# Fitting a minibinder to a PadR domain

How can a small protein cover exposed tyrosine rings and a proline while accommodating the charged side chains around them? Nonpolar surfaces favor burial, but polar groups that lose water need new partners. That is the problem posed by this site on the PadR N-terminal domain-containing transcription regulator from Eubacteriales incertae sedis.

Target sequence: MVQERNNFKLGTVEMLVLSLLSQKDLYGYEISLLLKDLSAGSFVVPEGSLYPILYKLEDKKHITSHSVQIGKRRVRKYYHIEGTGIERLNQLLSEYRLIADSIELILAANLLDEKGD

Starting binder, 64 residues: QEEFDGAVQRFRFWLEEIADHVPPEDVRETLQEFLRNFEEYFPDDEDLTGKFREIAEEFLEEIA

Folding the sequences together gives this model.
Amino acid sequence: MVQERNNFKLGTVEMLVLSLLSQKDLYGYEISLLLKDLSAGSFVVPEGSLYPILYKLEDKKHITSHSVQIGKRRVRKYYHIEGTGIERLNQLLSEYRLIADSIELILAANLLDEKGD
Amino acid sequence: QEEFDGAVQRFRFWLEEIADHVPPEDVRETLQEFLRNFEEYFPDDEDLTGKFREIAEEFLEEIA
Repeated sequence: MVQERNNFKLGTVEMLVLSLLSQKDLYGYEISLLLKDLSAGSFVVPEGSLYPILYKLEDKKHITSHSVQIGKRRVRKYYHIEGTGIERLNQLLSEYRLIADSIELILAANLLDEKGD
Repeated sequence: QEEFDGAVQRFRFWLEEIADHVPPEDVRETLQEFLRNFEEYFPDDEDLTGKFREIAEEFLEEIA
């Protein structure tokens, strides 16, 4: 299991969490599993990294949470995206698209396009 | 006040969730990672971070 801290992937975790929650209410461990499964294992977010992000999103009112009794004596905390969370998601998607376009422009550059110098 | 107490309750609830999903031998590292990330996101909340650290140590003693 990959345990490394990958700053490139962690910078997008908030966006992906909000994207999943925009589709349905989920609990924390479920979000972690979905990130891993939907990415075919390439996007593993440790619980110590995921829960501070959920805390921050709730603190900023982008998401709310509610507790659900499950099974015998267990309670799960489900997260729900709010309107400001949708706005934040759209902002993050726009920033991601801008960065992705910028990276492609730089990668397409050919500094040795002419013969000689 | 109520925001402080609410934050503490959220942290305690999360500890219950990690007890279900994280092997006991990995819990210390998980809590340290949480605290490091929390301090980065909320550098001005030293009292709350201190309380989380206190609760985390109590939790680690309970599962040792």

All structures and binding outcomes here are computed predictions, and none comes from an assay. Each variant changes the binder and is compared with the best design so far.

## The second helix and neighboring positions

Q: What does F42I do in the loop after the binder's second helix?

A: Predicted affinity decreases. Phe42 lies against target Tyr55, Lys56 and Asp59, and a branched chain may replace its flat ring poorly. The variant cannot be placed reliably on the target.

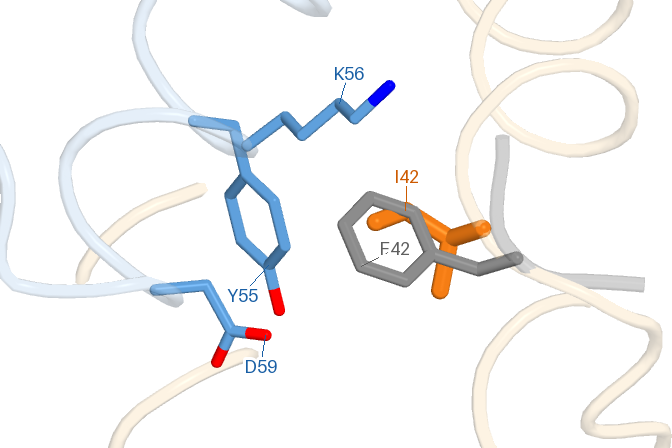
F42I beside target Tyr55, Lys56 and Asp59, with the old side chain gray, the new one orange and target residues blue. Each close-up shows one of several predicted models, with close polar atoms joined by dashes; the text counts only contacts that most of the models share.

Q: What about E17Q with E33Q, one in each helix?

A: The pair is predicted to weaken binding. Binder Glu17 hydrogen-bonds to target Tyr51, and Glu33 to target Ser49. Both lose their charge, but the new binding geometry is too uncertain to show which matters.

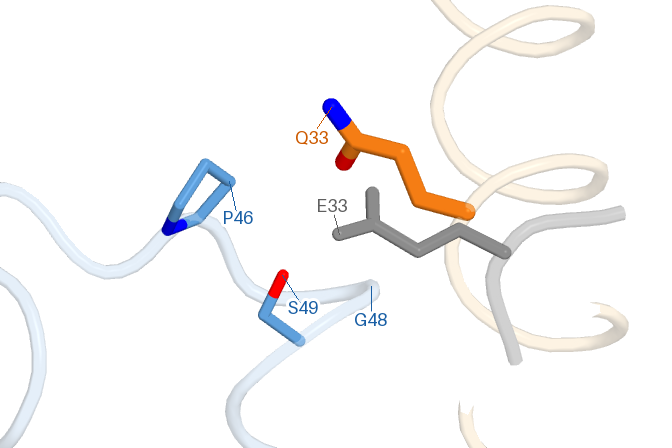
E33Q near target Pro46, Gly48 and Ser49.

Q: How do H21I and F34S fare together?

A: They score far below the start, without a dependable pose. Binder His21 touches target Tyr29, while Phe34 covers target Tyr51 and Pro52. Losing either ring could be responsible.

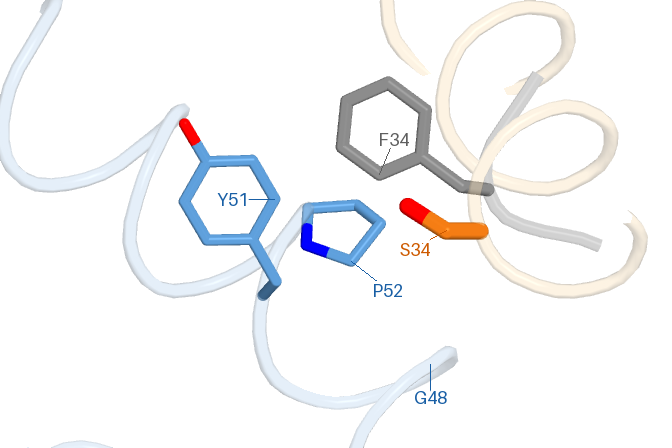
F34S near target Gly48, Tyr51 and Pro52.

Q: What follows from R10K with E33L?

A: Predicted affinity increases, and both changes are kept. In the first helix, Lys10 trades arginine's contact with target Tyr55 for a salt bridge to Glu58 and a backbone hydrogen bond with Tyr51. Leu33 loses the bond to target Ser49 but stays against Pro46 and Gly48, a plausible home for a nonpolar chain. Either change could supply the gain.

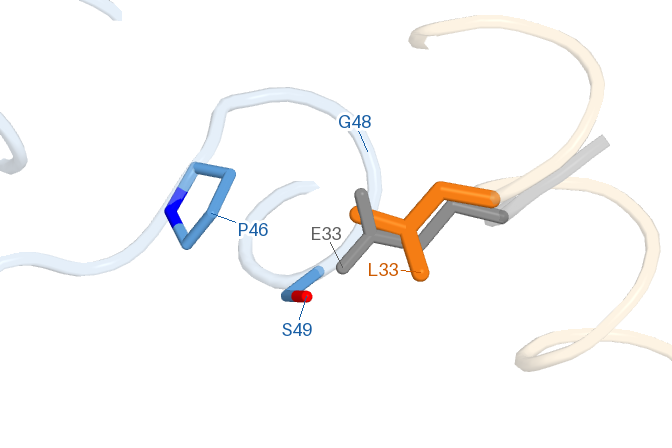
E33L beside target Pro46, Gly48 and Ser49.

## Around the target's Tyr51 and Tyr55

Q: What is the effect of I18F in the first helix?

A: It is predicted to diminish binding. Both side chains only graze target Glu47. Elsewhere, contacts shift in both directions, leaving no clear explanation.

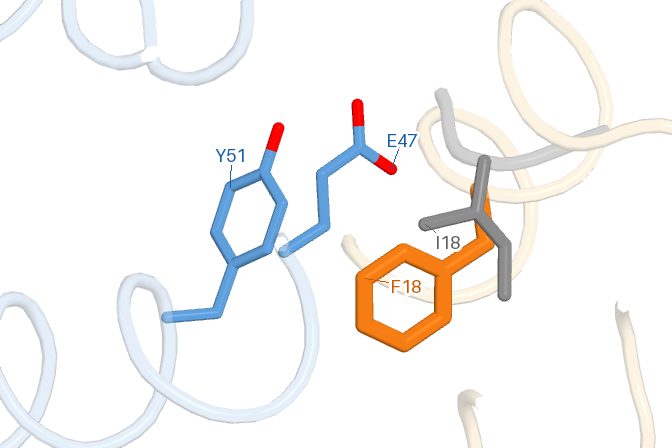
I18F near target Glu47 and Tyr51.

Q: How does the combination of Q1S, W14Y and F38M compare?

A: It scores far above the best design so far and replaces it. Binder Trp14 touches target Glu47 and Tyr51, whereas Tyr14 spans Tyr51 and Tyr55 and hydrogen-bonds to Tyr79. Flexible Met38 keeps phenylalanine's contact with target Tyr55 and adds Pro52. Position 1 has no lasting contact either way. Better coverage of the target's rings may help, though no change is isolated.

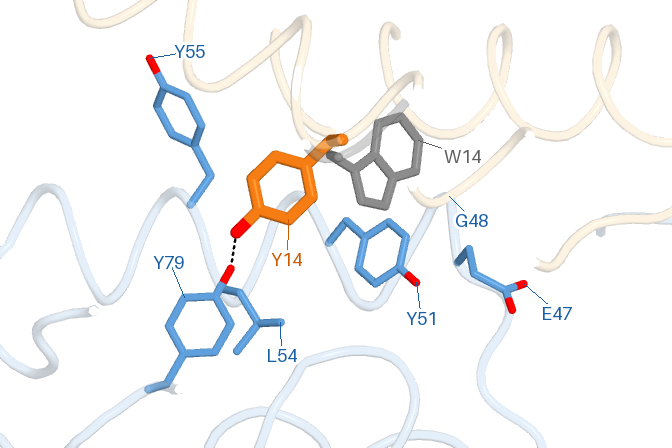
W14Y among target Glu47, Tyr51, Tyr55 and Tyr79.

Q: What happens with D26E and F42H?

A: Predicted affinity decreases sharply. Position 26, in the second helix, stays clear of the target. His42 touches and hydrogen-bonds to target Tyr55 but lacks phenylalanine's contacts with Lys56 and Asp59, suggesting poorer coverage.

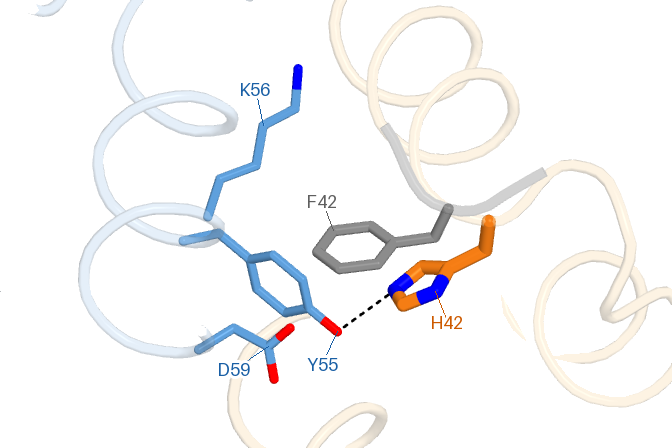
F42H beside target Tyr55, Lys56 and Asp59.

Q: And A7K with K10P, both in the first helix?

A: This variant is predicted to weaken binding. Where Ala7 only brushes target Tyr55, Lys7 makes a backbone hydrogen bond with it and a salt bridge to Asp59. Pro10 retains the Tyr55 contact, but proline lacks a backbone NH and may disturb the helix.

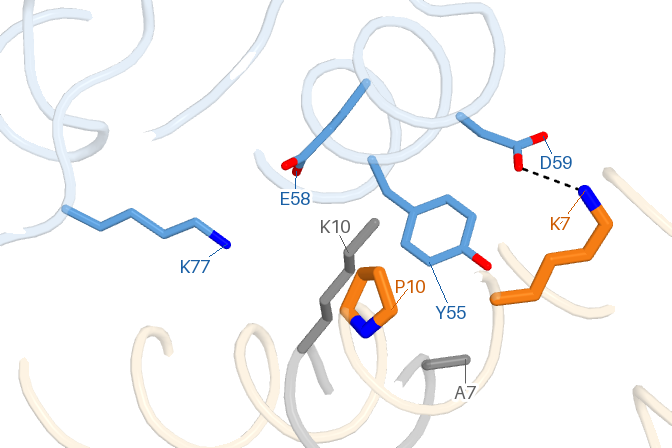
K10P and A7K near target Tyr55, Glu58, Asp59 and Lys77.

Q: Where do A7Y and F13W leave the design?

A: They score far below the best design so far. Tyr7 gains contacts and hydrogen bonds with target Tyr55 and Asp59, but Trp13 hardly reaches target Lys77, which Phe13 rests against. Binder Phe42 also loses target Lys56 and Asp59. The added bulk may unsettle the fit.

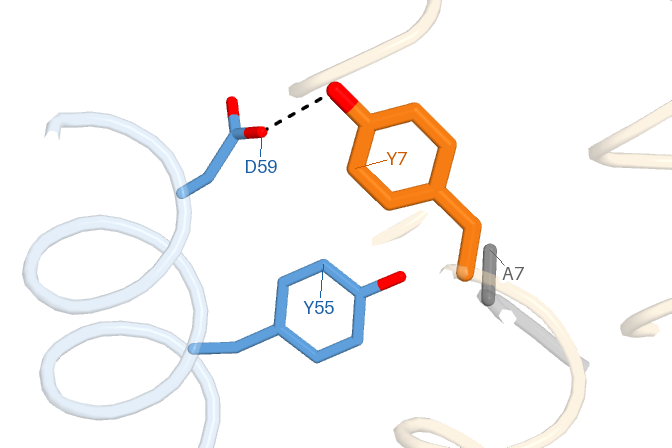
A7Y beside target Tyr55 and Asp59.

Q: What comes of K10Y with E40W?

A: Together they are predicted to diminish binding greatly. Tyr10 keeps target Tyr55 and adds hydrogen bonds to Tyr79 and the Tyr51 backbone. Binder Tyr14 loses its hold on target Tyr55 and Tyr79, so the two binder rings may compete. Position 40, in the second helix, makes no stable contact before or after.

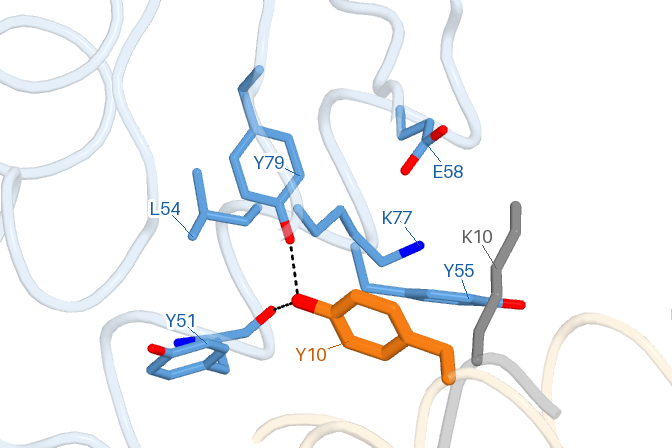
K10Y among target Tyr51, Tyr55, Glu58 and Tyr79.

Q: How do E17L and L33Y perform?

A: Predicted affinity decreases steeply, and the binder's placement becomes uncertain. Leu17 removes a polar group beside target Tyr51, while Tyr33 may be too large for leucine's spot against target Pro46 and Gly48. Neither explanation is tested alone.

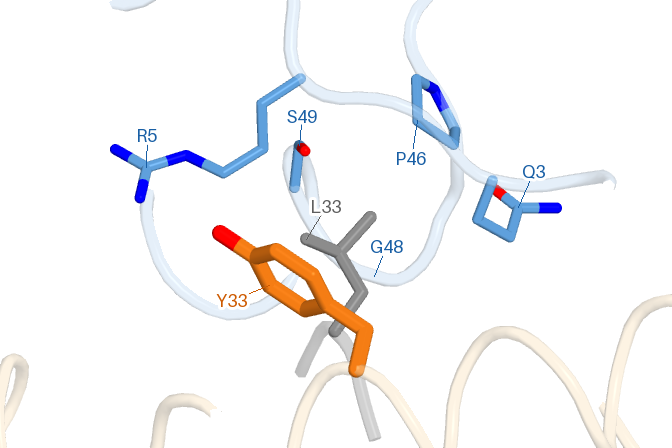
L33Y near target Pro46, Gly48 and Ser49, with the variant overlaid on the earlier design's pose.

## The rim and the patch around Pro52

Q: What does H21F do at the end of the first helix?

A: It scores far below the best design so far. Phe21 extends histidine's contact with target Tyr29 to Tyr27 and Arg76, but distant binder Phe42 loses target Lys56 and Asp59. A local gain may come at the expense of the overall fit.

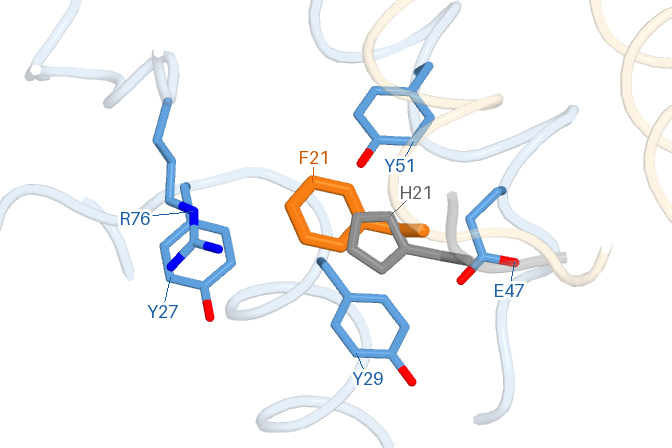
H21F among target Tyr27, Tyr29 and Arg76.

Q: What about F42H alone?

A: It is predicted to weaken binding greatly. The binder shifts, and His42 has only a hydrogen bond to target Tyr55 in place of phenylalanine's broad contact. This change could account for the earlier loss alongside D26E.

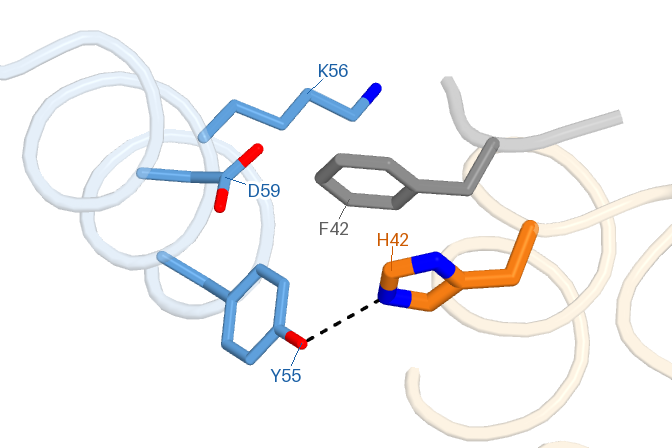
F42H near target Tyr55, Lys56 and Asp59.

Q: How does F34L fare in the second helix?

A: It is predicted to boost binding and is carried forward. Leu34 keeps target Pro52 but releases Tyr51. Binder Glu17 regains its hydrogen bond to that tyrosine, and Lys10 its salt bridge to target Glu58, although Tyr14 loses its bond to target Tyr79. A smaller, still nonpolar chain may let the helices settle better.

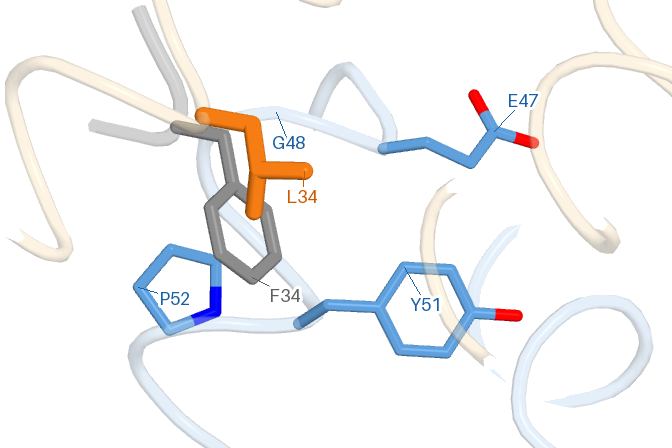
F34L beside target Tyr51 and Pro52.

Q: What is the result of Q32R in the same helix?

A: Predicted affinity is about unchanged, and Gln32 stays. Neither side chain engages the target. Binder Asp20 loses its salt bridge to target Arg74 at no evident cost.

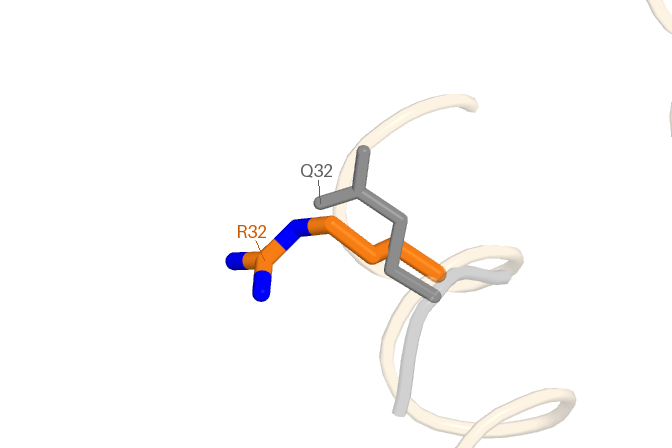
Q32R, with no target residue close enough to draw.

Q: How does H21F behave with Leu34 in place?

A: Predicted affinity decreases sharply. The binder moves, Phe21 only skims target Tyr29, and the bridge from Asp20 to target Arg74 disappears. Histidine's smaller, polar ring may suit this edge better.

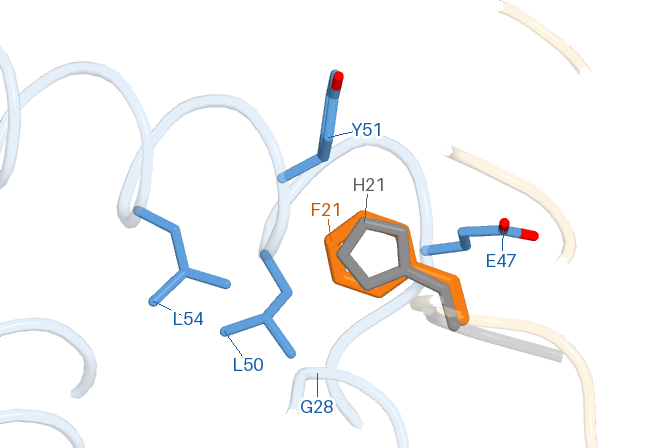
H21F near target Gly28, Glu47 and Tyr51, with the old binder overlaid on the new pose.

Q: And if D20E accompanies H21F?

A: The pair scores far below the best design so far. The longer Glu20 forms salt bridges to target Arg76 as well as Arg74, and Phe21 touches target Tyr29 and Arg76. Yet the binder again shifts, and the added charge pairing does not rescue the variant.

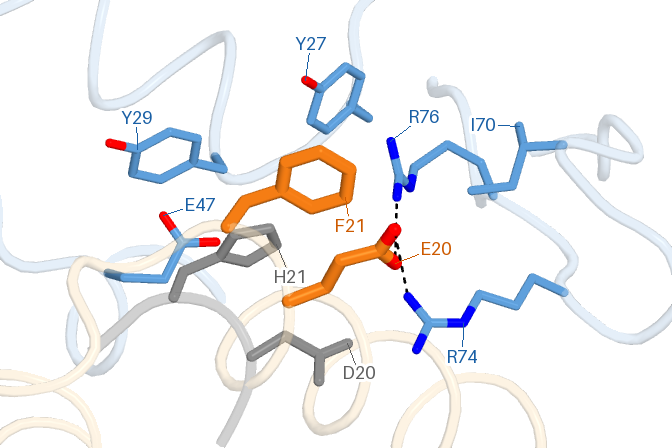
H21F and D20E near target Tyr29, Arg74 and Arg76.

## Rings facing the target's Tyr55 and Lys77

Q: What does F42Y do?

A: It scores about level, so Phe42 remains. Tyr42 preserves the contact with target Tyr55 and adds a hydrogen bond to it. Given the isoleucine and histidine results, the six-membered aromatic ring seems to be what counts.

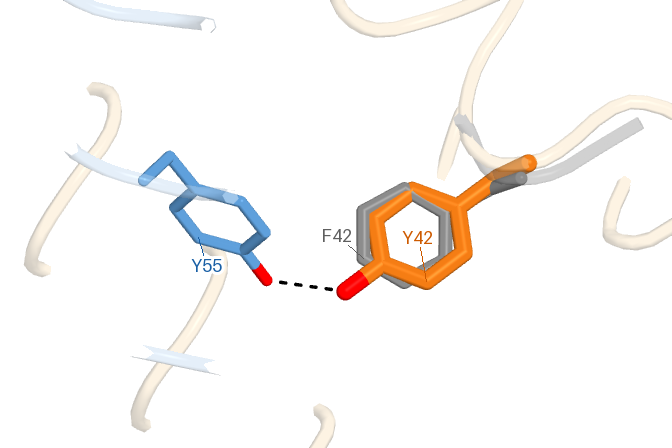
F42Y beside target Tyr55.

Q: What is the effect of F13I in the first helix?

A: It is predicted to diminish binding greatly. Phe13 rests against target Lys77, whereas Ile13 finds no lasting partner. The pose shifts, with binder Lys10 and Tyr14 losing target Tyr55, and Glu17 its bond to target Tyr51. Phenylalanine may brace the whole helix.

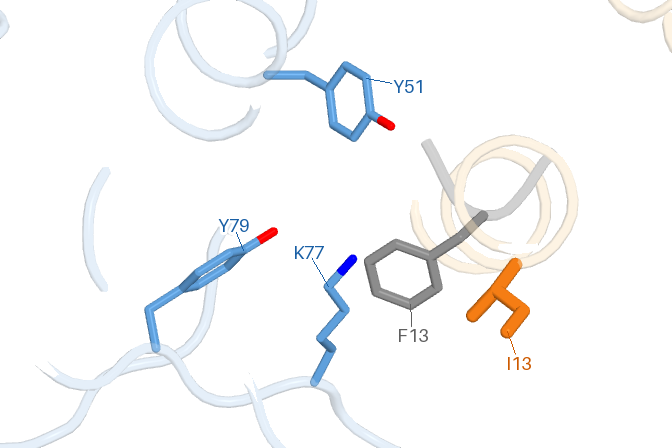
F13I near target Tyr51, Lys77 and Tyr79.

## What the target favors

The best design carries Q1S, R10K, W14Y, E33L, F34L and F38M. Its predicted affinity is far above the start's, and its interface is modelled with confidence.

Final sequence: SEEFDGAVQKFRFYLEEIADHVPPEDVRETLQLLLRNMEEYFPDDEDLTGKFREIAEEFLEEIA

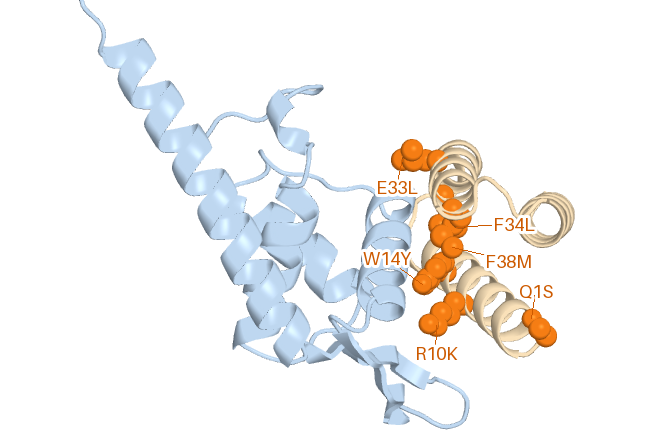
The final complex, with the target pale blue, the binder pale orange and side chains that differ from the start as orange spheres.

The predictions favor close, mostly nonpolar coverage of target Tyr51, Pro52 and Tyr55. Binder Tyr14 spans the tyrosines, Leu34 and Met38 cover the proline, and Leu33 meets target Pro46 and Gly48. Of these, only Leu34 is supported by a change made alone. Single changes also favor Phe13 against target Lys77, His21 against target Tyr29, and phenylalanine or tyrosine at position 42 against target Tyr55.

Polar partners complete the modelled interface: binder Lys10 with target Glu58, Glu17 with target Tyr51, Asp20 with target Arg74, Asn37 with the target's Gly48 backbone, and Tyr41 with target Asp59. Their individual worth is unproven.

The predictions argue against phenylalanine at binder positions 18 and 21, isoleucine at 13 and 42, and histidine at 42. Paired changes also suggest caution with proline at 10 and larger rings at 7, 10, 13 and 33. Extra local contacts often accompany weaker predicted binding, so judge each side chain by how the whole binder sits.